Mutations of a minibinder against a bacterial DUF4410 domain-containing protein

A phenylalanine in a loop rich in proline and glycine was the most distinctive residue of the site on the target, a bacterial DUF4410 domain-containing protein. The site also included other phenylalanines, a methionine and several basic side chains. Nothing was tested in the laboratory: all structures and effects on binding were computed.

Target sequence: MQHNVKSLIFLIAFGITTTLQAENFTAGGISFEGPNGWQTQKPSSSMRKAQFAVKGKDGKLAEVVFFHFGPGGTGGVTANVKRWLGQFREPAVQLNAQTVIETINGTKVTYVTAVGTFMKGPPFGGNKIPVPNSGLIGAIIEGKQGAVFIKATGPKTIVKNAEKDMKTMVAKALKK

Starting binder sequence: LEKFSFSKDESAEEIKKRLEDWVKKAKSKESSEDDKFFLKYIEAILKYDLKEIKKEVFEGMGKMQ

This is the structural model for those sequences.
């Protein structure tokens, strides 16, 4: 039985702010260390292998989620990029969309960035609420145990500022 | 592939059956690359208990697909 309650490290109280520690977690057989400053959250479902909040200076939050569905196809990179860009109100050509492909230690990673009006709402119908000034940064990691999807969405400035941390995290995970 | 519309008045059992029917239809046809992510996602949802299926349909997936 190894359901350890997460060890609560009692920090010395003088002048100490309790900080969220970077956590190791695994998705698709790849071990990640969450960046400092990304606040670990309990994933909202078991298919979400990890979830974080990224807080901006104005107190607003971006959300970062990791998905992995096991081995087998989840569609090609082009189809999944199209899916992410389709979550915005504007046509893809108006989103300042950029796609960058890297190979890190033999593993292909596709990064996608976009800015626009994000259509927030349930995927299976219901009303969607347009959220202007939103950004997306996604990574599609073509790992040996199936693709790992990392999706950051939220206010565009917070998402833009998180891009370096996401890329650094992925590079560290793949160079292990 | 065509997205579903669900009502808050639908029971979790009704939602599960509609998701199952969608998966059956998707598997009986040649799946396009556009549909493969969504098929895997719905298959993962169908492994949840009924309470979690309904929660994911109305709360979880809208944020994060």
């Amino acid at each position: 039985m190894q359901h350890n309650v997460k060890s609560l490290i009692f920090l010395i109280a003088f002048g100490i702010t309790t900080t969220l520690q970077a956590e190791n977690f695994t998705a698709g057989g790849i071990s990640f260390e969450g960046p400092n400053g990304w606040q670990t959250q309990k994933p909202s479902s078991s298919m979400r292998k990890a979830q974080f909040a990224v807080k901006g200076k104005d107190g607003k939050l971006a959300e970062v989620v990791f998905f992995h569905f096991g081995p087998g196809g989840t569609g090609g990179v082009t189809a999944n990029v199209k899916r992410w860009l389709g979550q915005f109100r504007e046509p893809a050509v108006q989103l300042n969309a950029q796609t960058v492909i890297e190979t890190i230690n033999g593993t292909k990673v596709t990064y996608v960035t976009a800015v626009g009006t994000f259509m927030k709402g349930p995927p299976f119908g219901g009303n969607k609420i347009p959220v202007p000034n939103s950004g997306l940064i996604g990574a599609i990691i073509e790992g040996k145990q199936g693709a790992v999807f990392i999706k950051a969405t939220g206010p565009k400035t917070i998402v833009k500022n998180a891009e370096k941390d996401m890329k650094t995290m992925v590079a560290k995970a793949l160079k292990k | 592939l065509e997205k579903f519309s669900f009502s808050k008045d639908e029971s979790a059992e009704e939602i599960k059956k509609r998701l199952e029917d969608w998966v059956k239809k998707a598997k009986s046809k040649e799946s396009s690359e556009d549909d493969k992510f969504f098929l895997k996602y719905i298959e993962a949802i169908l492994k949840y208990d009924l309470k979690e299926i309904k929660k994911e349909v109305f709360e979880g997936m809208g944020k994060m697909q």

In the starting model, the 65-residue binder gathered F4, F6, F38, I42 and M61 around target F124. Its second helix lay across target M47, F69 and T74, and its C-terminal loop reached target R48, F67 and P123. Each step mutated the reference, the best design up to that point, and was compared with it.

Step 1. M64→D, in the binder's C-terminal loop, was predicted to be tolerated, with no clear gain, and was not kept. Methionine had rested against target R48 and F67, whereas aspartate only grazed these and K151. A new backbone hydrogen bond between binder F4 and target F124 may have helped offset the lost packing.

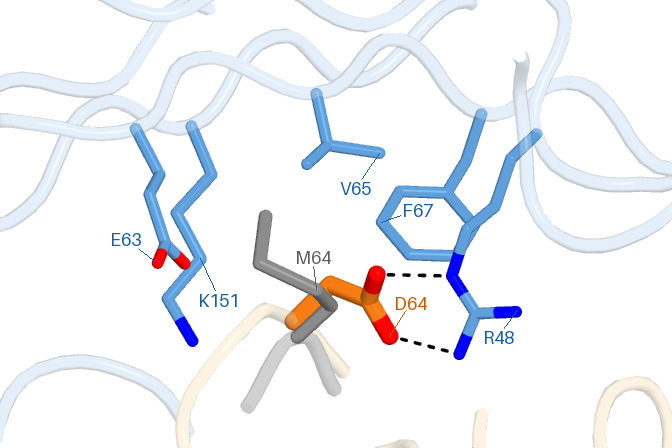
M64→D beside target R48, F67 and K151, with the old side chain in gray, the new one in orange and target residues in blue. The close-ups each come from a single predicted structure, whose polar contacts are dashed; the text counts only contacts that most of the models share.

Step 2. K40→F, in the second helix, ranked worse. Lysine had lain along target F69 and T74, but the mutant could not be placed reliably on the target. A rigid ring may fit this spot less well than a slender, flexible chain.

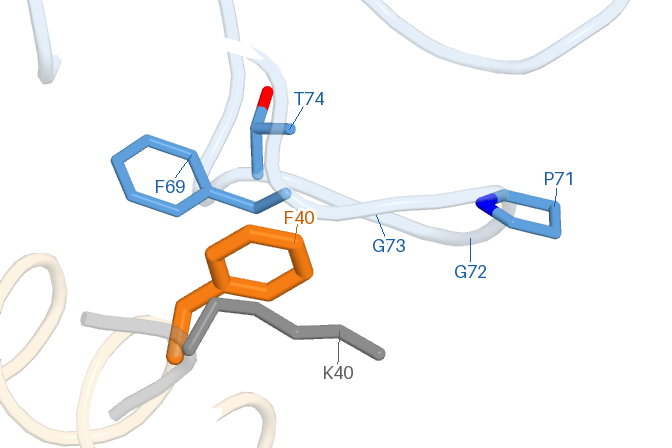
K40→F with target F69, P71 and T74.

Step 3. G60→N and M64→E, both in the C-terminal loop, together had a negative predicted effect. In the reference, the glycine backbone hydrogen-bonded to target R48, and the methionine touched target R48 and F67. The mutant's position was uncertain, and neither mutation could be blamed separately.

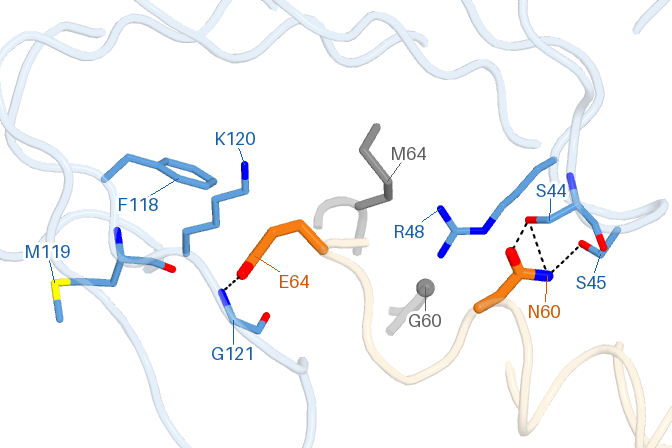
G60→N and M64→E with target S44, R48, K120 and G121.

Step 4. M61→D, in the same loop, was predicted to be advantageous and entered the reference. The position traded nonpolar contact with target P123 and F124 for a salt bridge to target R48, which lost its hydrogen bond to binder G60. Binder Y41 now reached target P123. Pairing the arginine with an opposite charge probably outweighed the lost methionine contacts.

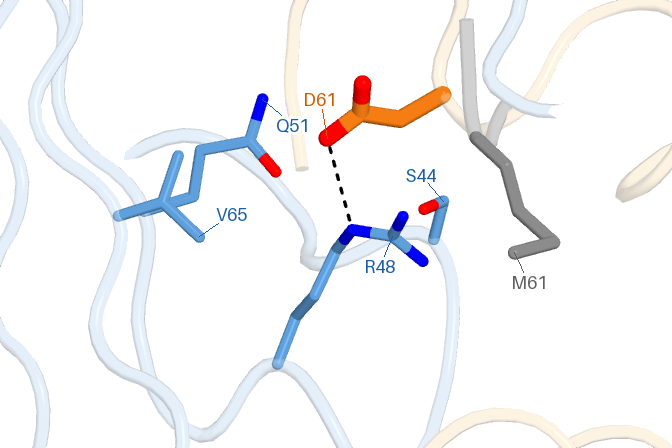
M61→D with target S44, R48 and Q51, the old binder overlaid on the new pose.

Step 5. F37→M in the second helix, combined with Q65→Y at the C terminus, ranked far worse. Phenylalanine had nestled among target F69, T74, R83 and F149, while glutamine touched target P123. No dependable arrangement emerged for the mutant. Removing a ring from an aromatic cluster was a plausible cause, but the tyrosine could also have been responsible.

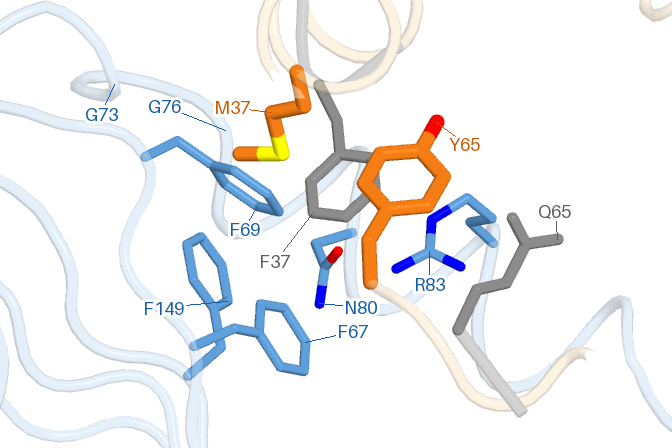
F37→M and Q65→Y with target F67, F69, R83 and F149.

Step 6. F4→L, in the N-terminal loop, had a large positive predicted effect and was carried forward. Leucine leaned on target F124, as phenylalanine had. Elsewhere, binder E33 gained contact with target A79, and binder K36 left target T74. The smaller, branched side chain may have fitted the target ring more easily, although the contacts did not explain so large a gain.

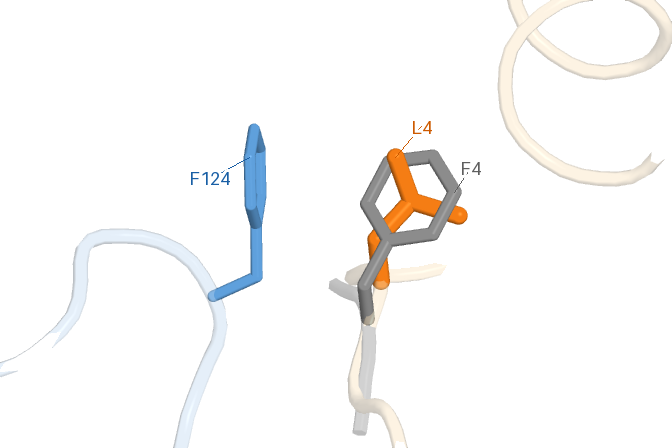
F4→L beside target F124.

Step 7. G60→M was predicted to be strongly damaging. Glycine had only skimmed target G121, P122 and P123. Methionine reached target F124, but the binder shifted and its F6 lost contact with that ring. The added bulk may have disturbed an already well-fitted cluster.

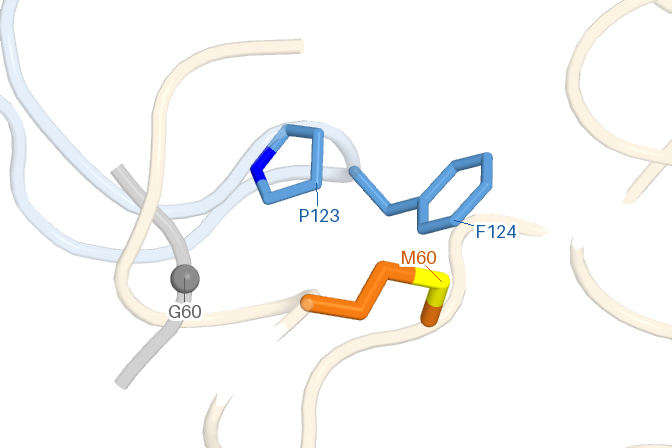
G60→M with target P123 and F124.

Step 8. F37→W ranked level with the reference, which was retained. Tryptophan preserved the contacts with target F67, F69, T74, R83 and F149, and added target N80 and a backbone hydrogen bond to T74. The site apparently had room for a larger ring, though contacts lost by binder E33 and K40 may have cancelled any benefit.

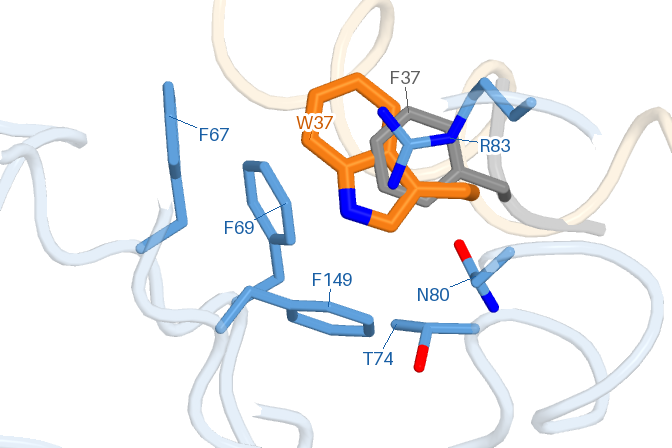
F37→W among target F67, F69, T74, N80, R83 and F149.

Step 9. E33→Q, in the second helix, was expected to give a weaker binder. Like glutamate, glutamine touched target G75 and A79 and hydrogen-bonded to the backbone of target G76. Binder A44 and D61, however, lost contact with target F69 and K120, respectively. The unchanged local contacts suggested that the negative charge itself mattered.

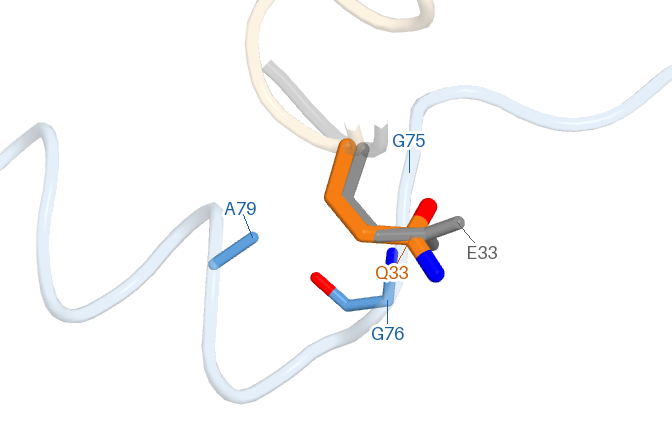
E33→Q with target G75, G76 and A79.

Step 10. E33→R reversed that charge and ranked far worse. Arginine held none of glutamate's contacts with target G75, G76 and A79, and binder F37 and K40 both lost their packing against target T74. This supported a preference for an acid here, perhaps because target K82 and R83 lay nearby.

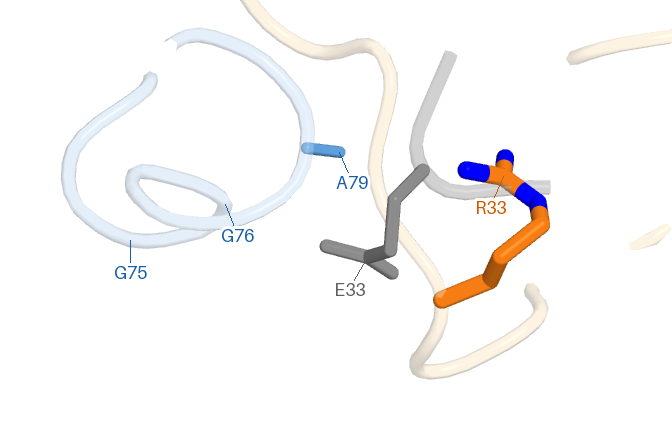
E33→R with target G75, G76 and A79.

Step 11. For K63→Y, in the C-terminal loop, the predicted effect was strongly negative. Lysine had formed a salt bridge with target E63 and a hydrogen bond with target T153. Tyrosine made only a backbone hydrogen bond to target K151, so the missing charge pair was the likely cost.

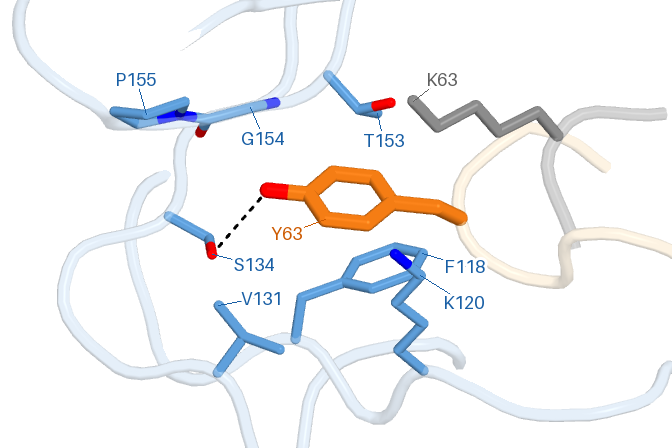
K63→Y with target F118, K120 and T153, the old binder overlaid on the new pose.

Step 12. A44→K, in the second helix, was expected to make a much weaker binder. Lysine kept alanine's contacts with target M47 and F69 and added a hydrogen bond to the backbone of target H68. It also brought a positive charge close to target K49, and repulsion may have outweighed the extra bond.

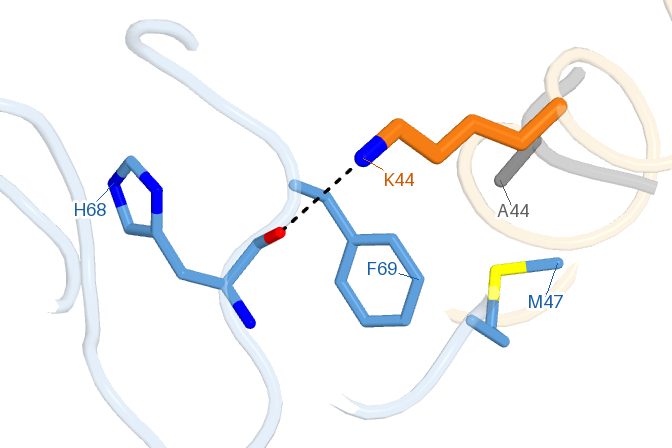
A44→K with target M47, H68 and F69.

Step 13. G60→F ranked far worse. Whereas glycine had sat lightly by target G121 to P123, phenylalanine lay against target S44, and binder F37 lost contact with target F67. Together with the methionine result, this suggested that the loop needed glycine's small size or backbone freedom.

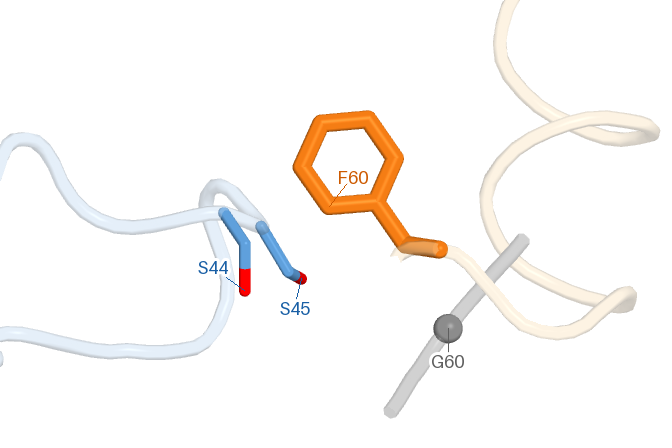
G60→F with target S44 and S45, the old binder overlaid on the new pose.

Step 14. K40→E was predicted to be severely damaging. In this reference, lysine both touched target F69 and T74 and hydrogen-bonded to the backbone of target P71. The mutant gave no trustworthy pose. Neither glutamate nor the earlier phenylalanine can donate a side-chain hydrogen bond, which may account for both results.

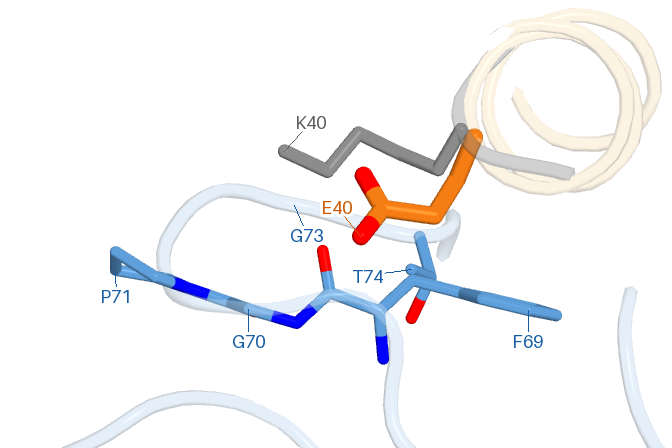
K40→E with target F69, P71 and T74, the variant overlaid on the earlier design's pose.

Step 15. Y48→E, in the loop after the second helix, and Q65→L together ranked better, and both were kept. Glutamate stayed against target M47 and hydrogen-bonded to target S46, whereas tyrosine had bonded to target S45 and the M47 backbone. Leucine retained contact with target P123 and backbone hydrogen bonds to target R83 and W84, while giving up glutamine's other hydrogen bonds. Binder D34 also gained a salt bridge to target R83. An acid near the basic target R48 and a nonpolar group against proline were both plausible benefits, but their contributions could not be separated.

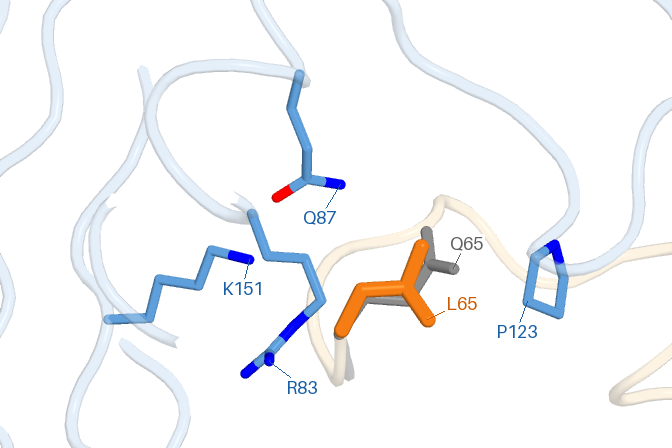
Q65→L with target R83, Q87, P123 and K151.

Step 16. M64→D, repeated on the new reference, ranked far worse. Methionine had fitted against target M47, R48 and F67, while aspartate made only a backbone hydrogen bond to target K151. The same mutation had been tolerated in step 1. It may have cost more here because methionine now also reached target M47, or because binder E48 and D61 had already added negative charge nearby.

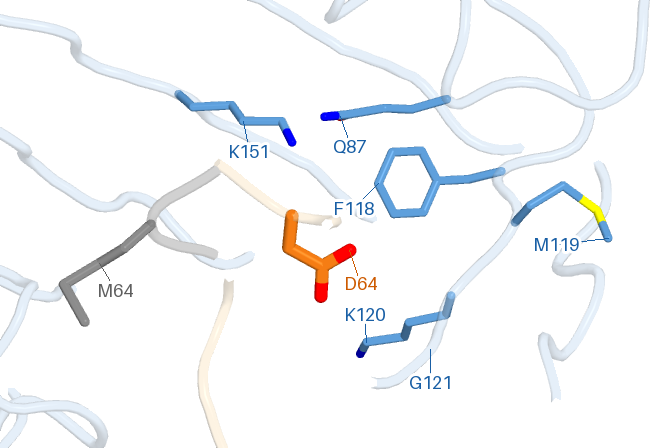
M64→D with target Q87, K120 and K151, the old binder overlaid on the new pose.

The best design was that of step 15, carrying F4→L, Y48→E, M61→D and Q65→L. It ranked far better than the start, and its interface was predicted with confidence.

Final binder sequence: LEKLSFSKDESAEEIKKRLEDWVKKAKSKESSEDDKFFLKYIEAILKEDLKEIKKEVFEGDGKML

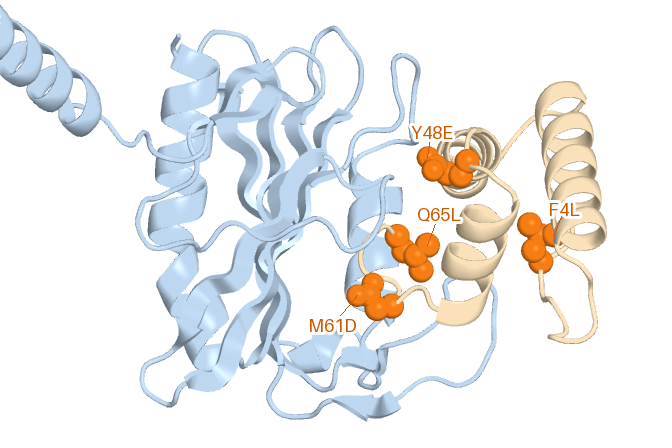
The final complex, with the target in pale blue, the binder in pale orange and the side chains that differ from the start as orange spheres.

Overall, the predictions favored a binder that covered two nonpolar patches. Binder L4, F6, F38, Y41, I42, I45 and V57 surrounded target F124, with leucine much preferred to phenylalanine at position 4. Phenylalanine or tryptophan at binder position 37 met target F67, F69 and F149, and binder M64 covered target M47 and F67.

Around these patches, the favored polar residues were binder E33 at the target G76 backbone, binder K40 at the target P71 backbone, binder D61 opposite target R48, and binder K63 opposite target E63. Binder E48 and L65 were supported only as a pair. The predictions argued against bulky replacements for binder G60, lysine in place of A44, removing or reversing the charges at positions 33, 40 and 63, and, in the final design, aspartate at position 64.